Student: The target is a BTB domain-containing protein from Panagrolaimus: MGSGMKEAVENRIYIDDFTFEAVKLVIEYLYERNIRNKINEENAYELLHFADKYDVRGLKHVLQDVLMQKITVPNVCMFANMSITSNAHELRECCICFLLKCVGKSVIADVQALDDEISCEVGRRSLL

The starting nanobody, numbered sequentially along its chain, is: QVQLVESGGGSAQPGGSLRLSCAVSGSGFIIYAMGWFRQAPGKQRELVARISVGDGSTNYADSVKGRFTISRDNGWNTVYLQSNSLKPEDSAVYYCNVKAYGSRGPRKYDYWGQGTQVTVSS

A model of the two together, with the target as the first chain:
Amino acid sequence: MGSGMKEAVENRIYIDDFTFEAVKLVIEYLYERNIRNKINEENAYELLHFADKYDVRGLKHVLQDVLMQKITVPNVCMFANMSITSNAHELRECCICFLLKCVGKSVIADVQALDDEISCEVGRRSLL
Amino acid sequence: QVQLVESGGGSAQPGGSLRLSCAVSGSGFIIYAMGWFRQAPGKQRELVARISVGDGSTNYADSVKGRFTISRDNGWNTVYLQSNSLKPEDSAVYYCNVKAYGSRGPRKYDYWGQGTQVTVSS
């Protein structure tokens, strides 16, 4: 990540509608600090959205890596929805695979709020 | 729309216990955190306890550590605050708080209950 990207991100902070806490983490990432232990359910969606909007591909990969290790029955629908809106394709696939393993075994929180695309794909794969 | 209904408040003796409950209903949201705040007369609202949905991690105010326990049901419909060893300084209006995402996009929402009074006699 070059210095031009860091400067561009910092300039966009003063214009864009991202929280200070999210932007602080992005800056820490761009300055090559380890942010993995700071990624959580409260900040992940905004960070993924930032990484997608500004095409920060390294950050998007780190976020997906962290989130895929944190998938649980309580959060899988949340992570699945994040993956669709932020074009996080690796996380999307992992969430679908997790949901398929839950079919008939676990009560899934928030299933009624699950993105229709994900619901349809889980349904389709469960019949194969 | 999201609705939060607190219950379990009331009066207690010092050293007593109360169990607060907050029932969450509605659609179009995905909860990522739940918690309890409190506000005594003339003071700012302060965090009492918070629980994260995904990993179940908790955070407590120093003043209640070891005495209060936050928990939730498996469906995330209800969050509880078990308040033990109550002291007069715990007297306050207790508010349920839910932090959620909408069904799409990263926008965050805070939802608050109307509050339930806890009064610990001196």
């Amino acid at each position: 990540m070059g210095s031009g990207m860091k400067e561009a991100v910092e300039n966009r902070i003063y214009i864009d509608d991202f929280t200070f806490e999210a932007v602080k983490l992005v800056i820490e990432y761009l300055y090559e600090r380890n942010i993995r232990n700071k990624i959580n359910e409260e900040n992940a969606y905004e960070l993924l959205h930032f990484a997608d909007k500004y095409d920060v591909r390294g950050l998007k990969h780190v976020l997906q890596d962290v989130l895929m290790q944190k998938i649980t029955v309580p959060n899988v629908c949340m992570f699945a929805n994040m993956s669709i809106t932020s074009n996080a394709h690796e996380l999307r696939e992992c969430c679908i695979c997790f949901l398929l393993k839950c079919v008939g075994k676990s009560v899934i929180a928030d299933v009624q709020a699950l993105d229709d695309e994900i619901s349809c794909e889980v349904g389709r794969r469960s019949l194969l | 729309q999201v609705q939060l209904v607190e219950s379990g408040g009331g009066s207690a003796q010092p050293g007593g216990s109360l169990r607060l409950s907050c029932a969450v209903s509605g659609s179009g949201f995905i909860i990522y955190a739940m918690g309890w705040f409190r506000q005594a007369p003339g003071k700012q609202r302060e965090l009492v306890a918070r629980i994260s949905v995904g990993d179940g991690s908790t955070n407590y105010a120093d003043s209640v550590k070891g005495r209060f326990t936050i928990s939730r049901d498996n469906g995330w419909n209800t969050v509880y605050l078990q308040s033990n060893s109550l002291k007069p300084e715990d007297s306050a209006v207790y508010y349920c708080n839910v932090k959620a995402y909408g069904s799409r996009g990263p926008r965050k929402y805070d939802y608050w209950g109307q509050g339930t009074q806890v009064t610990v006699s001196s």

Tutor: All the structures here are models, and every effect on binding is computed from them, not measured.

Student: The first step is V53S+Y101H. Binder Val53 in CDR2 rests on target Pro74, while Tyr101 in CDR3 touches target Tyr45, Met78 and Met82 and hydrogen-bonds to the Glu41 and Glu42 backbone. What happens?

Tutor: The pair is predicted to be tolerated, without gain, so the start remains our reference. Ser53 hydrogen-bonds to target Glu41, while His101 loses Met82 and the Glu42 bond. These changes may offset each other.

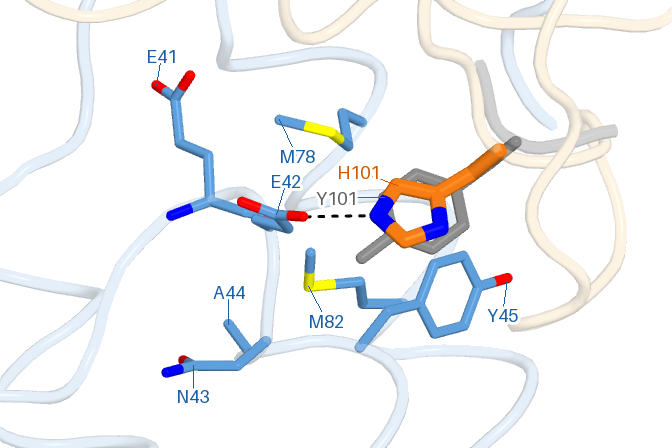
Y101H near target Glu41, Glu42, Tyr45, Met78 and Met82, with the old side chain gray, the new one orange and target residues blue. These views use one predicted model apiece and draw its polar contacts as dashes; the text goes by what most predictions agree on, which may be fewer bonds.

Student: What about F29P+R50S? Phe29 in CDR1 grazes target Asp110 and Ala113, and Arg50 in CDR2 forms a salt bridge with target Glu42.

Tutor: The modelled interface deteriorates sharply. Neither replacement holds a steady contact, and the nanobody shifts. The lost charge pair or a proline-constrained loop could be responsible.

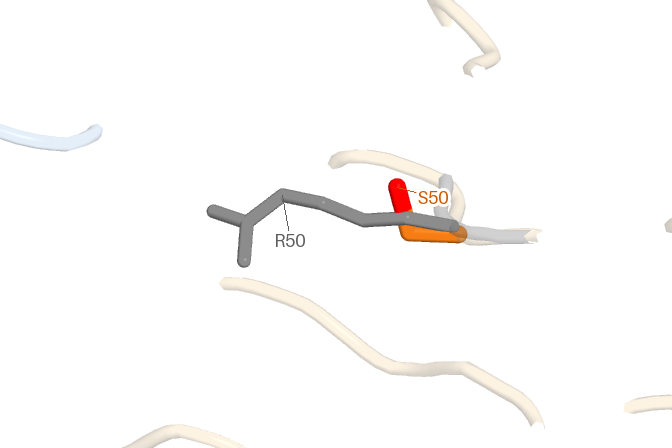
R50S, with the old binder laid onto the new pose and no target residue near enough to draw.

Student: In I30L+P106M, Ile30 in CDR1 sits against target Met78, Asp110 and Ala113, and Pro106 in CDR3 against target Tyr45 and His49.

Tutor: This is a better predicted binder and becomes the reference. Leu30 additionally reaches target Cys77 and Asn81, while Met106 keeps proline's partners. Leucine may fit more snugly, but either mutation could supply the gain.

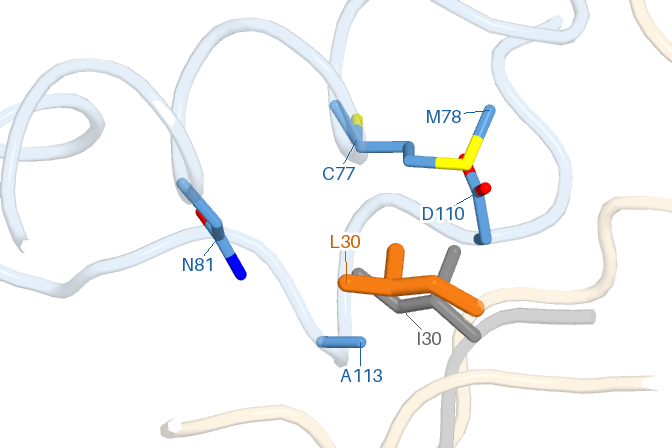
I30L beside target Cys77, Met78, Asn81, Asp110 and Ala113.

Student: And K108R? Lys108 in CDR3 leans on target Glu42 and hydrogen-bonds to its backbone.

Tutor: It is predicted to be harmless, but no better, so lysine stays. Arginine keeps the bond and adds a salt bridge to target Glu46. Either long, positive side chain seems to suit this acidic patch.

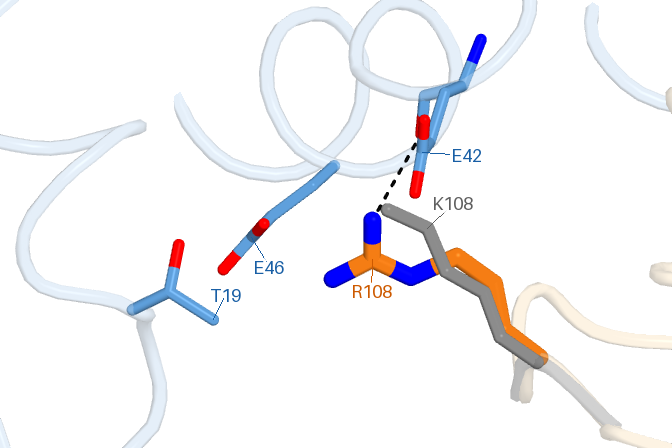
K108R with target Glu42 and Glu46.

Student: How does G54F fare? The backbone of Gly54 in CDR2 hydrogen-bonds to target Glu41 and Thr72.

Tutor: It is computed to be favorable and joins the reference. The ring nestles among target Asn40, Glu41, Ala44, Leu67, Lys70 and Phe79, and the backbone now bonds to Asn75. It probably fills a largely hydrophobic pocket that glycine leaves empty. Binder Arg50 also gains a salt bridge to target Glu41.

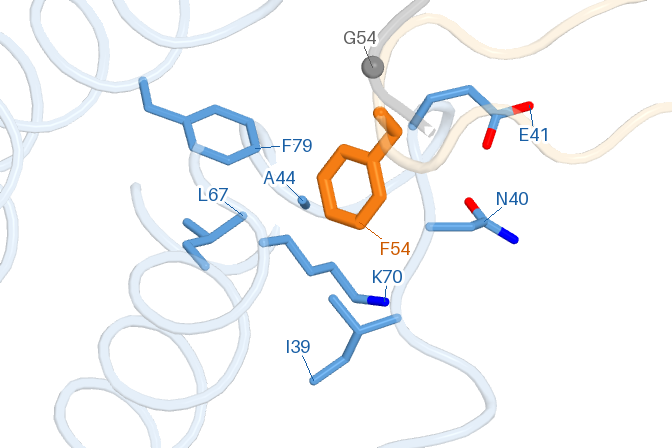
G54F among target Ile39, Asn40, Glu41, Ala44, Leu67, Lys70 and Phe79.

Student: Y32L replaces a CDR1 tyrosine lying against target Glu41 and Met78.

Tutor: The swap is computed to be neutral, and the reference keeps Tyr32. Leucine touches the same residues, suggesting that the aromatic ring and hydroxyl are dispensable.

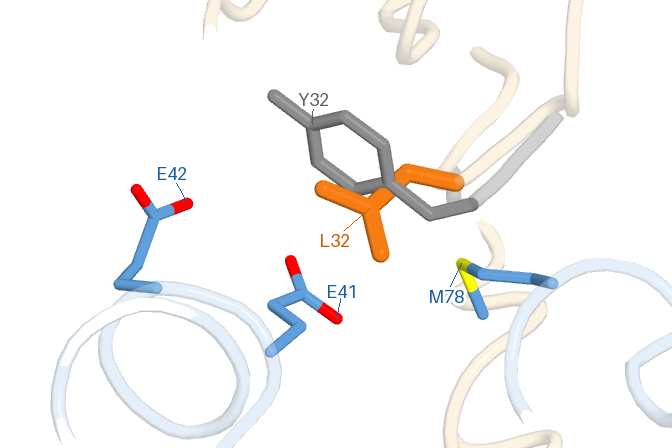
Y32L near target Glu41, Glu42 and Met78.

Student: Then Y32V+F54G changes that tyrosine and takes the Phe54 ring out of its pocket.

Tutor: That gives a poorer predicted binder. Val32 retains tyrosine's partners and adds target Glu42, while Gly54 returns to its earlier backbone bonds. Given the G54F result, the emptied pocket is the likelier cause, though valine may contribute.

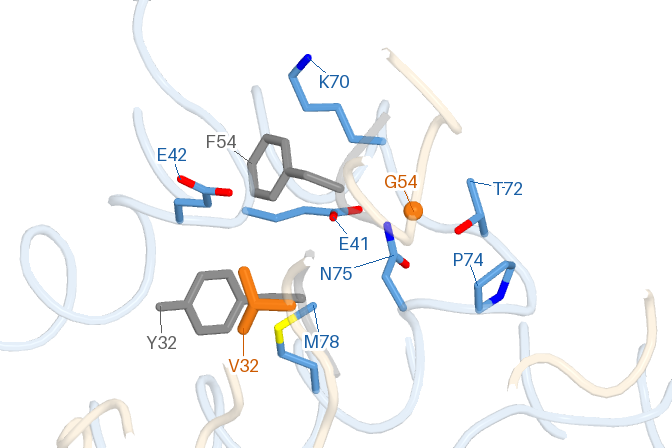
F54G and Y32V with target Glu41, Glu42, Thr72, Asn75 and Met78.

Student: What does L30K do? Leu30 currently contacts target Cys77, Met78, Asn81 and Ala113.

Tutor: It is predicted to be very damaging. Lysine only brushes Asn81 and Ala113, and binder Ile31 loses its backbone bond to target Asp110. A charged group is probably a poor match for this mostly nonpolar patch.

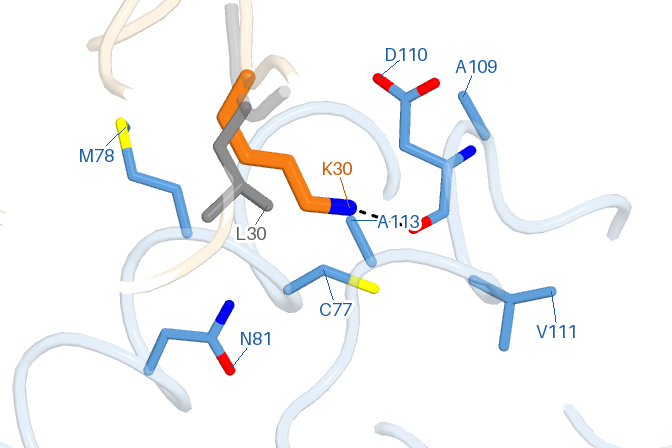
L30K beside target Cys77, Met78, Asn81 and Ala113.

Student: Next is F29I+K108F. Phe29 skims target Asp110 and Ala113, and Lys108 now has both a salt bridge and a backbone bond with target Glu42.

Tutor: The combination is computed to be strongly unfavorable, and the pose moves. Ile29 remains peripheral, while Phe108 finds no stable partner. Losing the positive charge is a plausible cause, although Phe29 might also support its own loop.

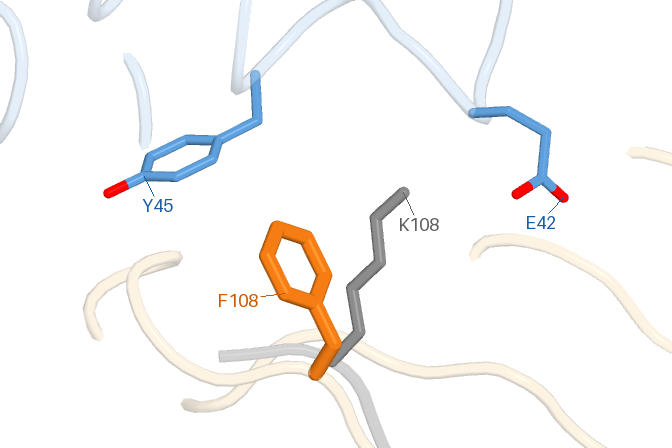
K108F near target Glu42 and Tyr45.

Student: R104I alters a CDR3 arginine that only just reaches target Asp116.

Tutor: The mutation is predicted to be harmful. Isoleucine makes no lasting contact, and the local contacts explain little. Longer-range attraction to the acidic target may matter.

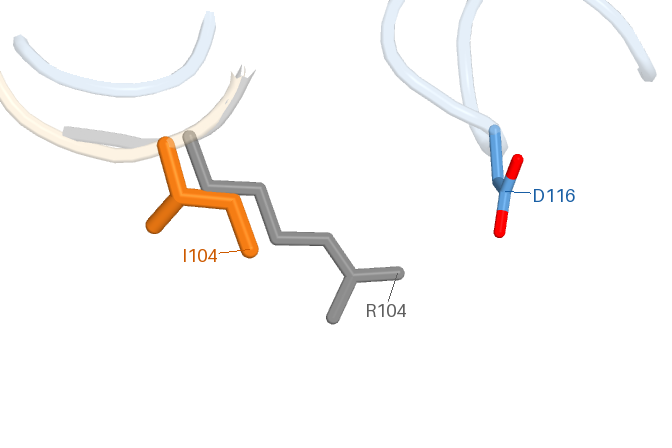
R104I near target Asp116.

Student: And I31A? Ile31 in CDR1 bonds through its backbone to target Asp110.

Tutor: It is predicted to be tolerated, with no advantage, so Ile31 stays. Alanine loses the bond and grazes target Met78, while binder Leu30 picks up Asp110, perhaps compensating.

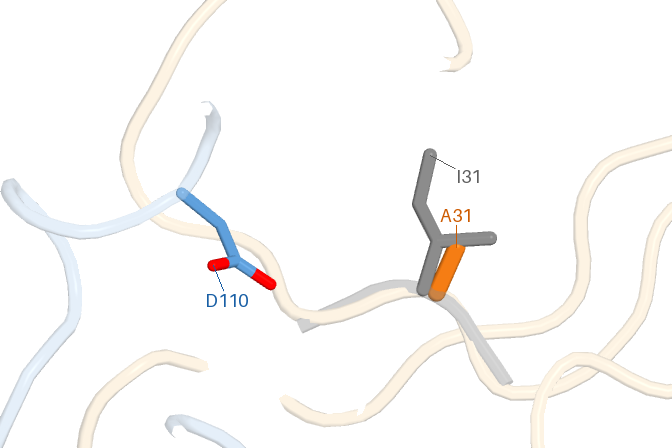
I31A beside target Asp110.

Student: F54H puts a different ring where Phe54 meets target Ala44, Leu67, Lys70 and Phe79.

Tutor: It is a far poorer predicted binder. Histidine loses all of those and lies against target Glu41, Asn75 and Met78. Smaller and more polar, it seems unable to settle into the pocket.

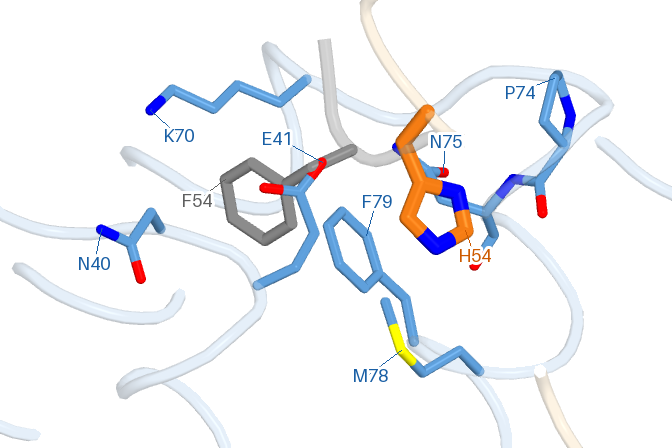
F54H with target Glu41, Lys70, Asn75, Met78 and Phe79.

Student: What about G28D+L30P in CDR1? Gly28 is at the fringe of target Ala113, and Leu30 covers the Cys77 and Met78 patch.

Tutor: The modelled interface deteriorates. Asp28 stays marginal, and Pro30 keeps Met78 and Ala113 but loses Cys77 and Asn81. Proline's shorter reach may be to blame, though the added negative charge could also count.

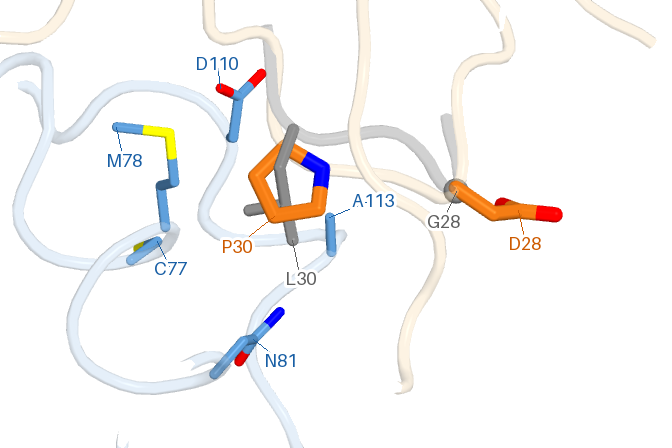
L30P and G28D near target Cys77, Met78, Asn81 and Ala113.

Student: D55G removes a CDR2 side chain in slight contact with target Lys70.

Tutor: This is predicted to be highly harmful. Glycine has no steady partner, and binder Phe54 loses its backbone bond to target Asn75. Aspartate may help hold the loop in shape for its neighbor.

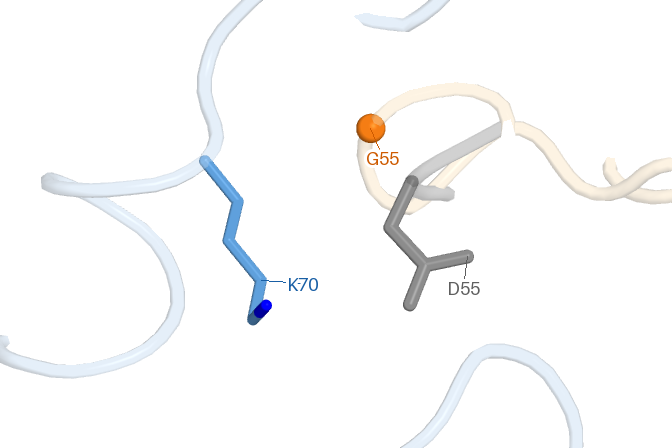
D55G near target Lys70.

Student: L30F+F54Y enlarges both Leu30, on target Cys77 and Met78, and Phe54, in the pocket by target Leu67.

Tutor: Here the modelled interface deteriorates greatly. Phe30 adds target Asp110, and Tyr54 gains Ile39 but loses Ala44. Binder Ile31 and Ser52 lose their hydrogen bonds. Crowding or a buried hydroxyl could explain it, but the mutations cannot be separated.

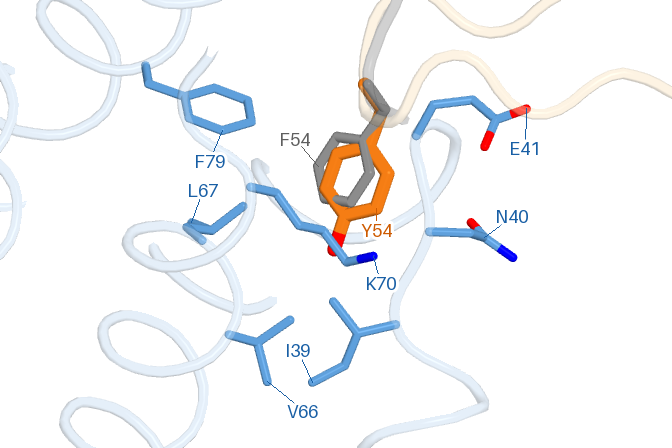
F54Y among target Ile39, Asn40, Glu41, Leu67, Lys70 and Phe79.

Student: How about S52Y? Ser52 in CDR2 touches target Glu41 and hydrogen-bonds to it.

Tutor: It is computed to be unfavorable. Tyrosine still touches Glu41 but loses the bond, and binder Arg50 loses its salt bridges to target Glu41 and Glu42. The bulky ring probably disrupts this polar network.

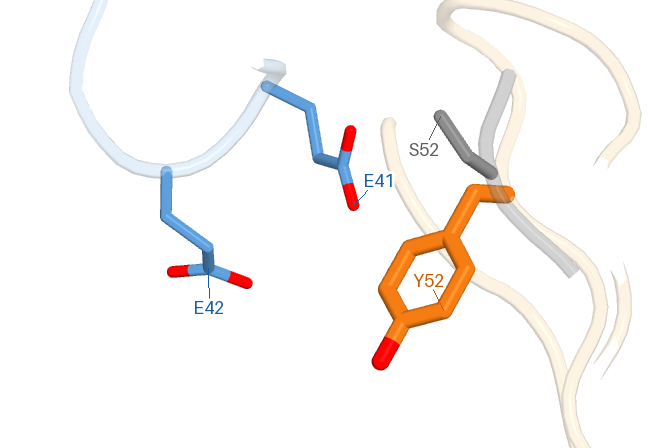
S52Y with target Glu41 and Glu42.

Student: And V53S alone? Val53 now rests on target Pro74 and Asn75.

Tutor: It is predicted to be advantageous and enters the reference. Ser53 makes a backbone bond to Asn75, and binder Phe54 extends to target Ile39. The smaller residue may let the ring seat better. Its earlier neutral result came with Y101H and without Phe54, so context may matter.

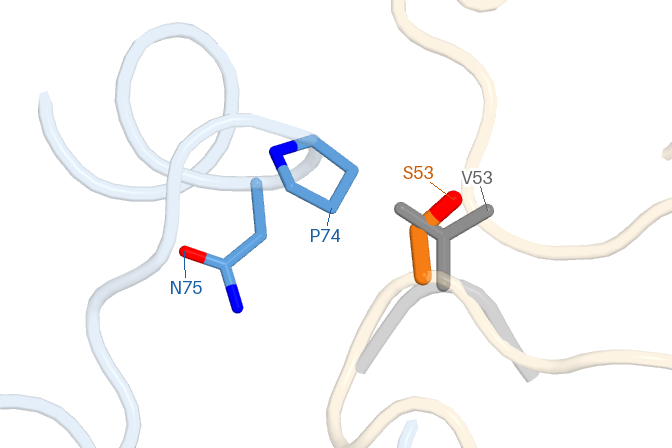
V53S beside target Pro74 and Asn75.

Student: Which design is best overall?

Tutor: The one carrying I30L, V53S, G54F and P106M, a far better predicted binder than the start, with a confidently modelled interface: QVQLVESGGGSAQPGGSLRLSCAVSGSGFLIYAMGWFRQAPGKQRELVARISSFDGSTNYADSVKGRFTISRDNGWNTVYLQSNSLKPEDSAVYYCNVKAYGSRGMRKYDYWGQGTQVTVSS

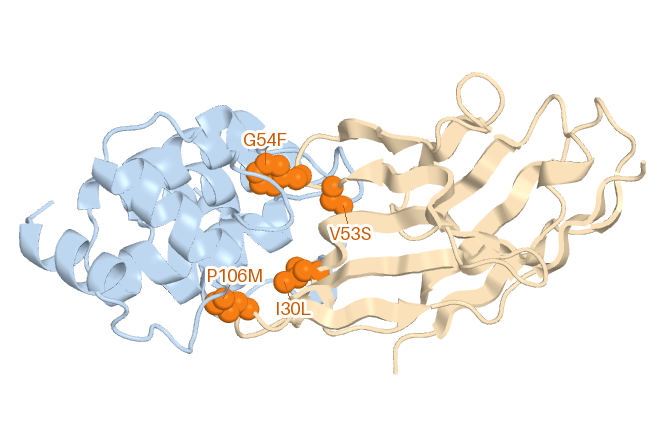
The final complex, with the target pale blue, the binder pale orange and side chains that differ from the start as orange spheres.

Student: So what does this target want from a binder?

Tutor: The predictions favor phenylalanine at binder position 54, filling the pocket around target Leu67 and Phe79, with Ser53 and Asp55 flanking it. They favor a medium aliphatic residue such as Leu30 against target Cys77 and Met78. Target Glu41 and Glu42 appear to want positive partners at binder positions 50 and 108 and a small hydrogen-bonding residue at 52.

Binder Tyr101 and Met106 cover target Tyr45, and framework Trp76 rests on target Val73, Pro74 and Ala109, though none is tested alone. Positions 31 and 32 allow some variation.

The models argue against lysine at 30, histidine at 54, bulk at 52, enlarging 30 and 54 together, and discarding Asp55 or Arg104 just because their contacts look slight.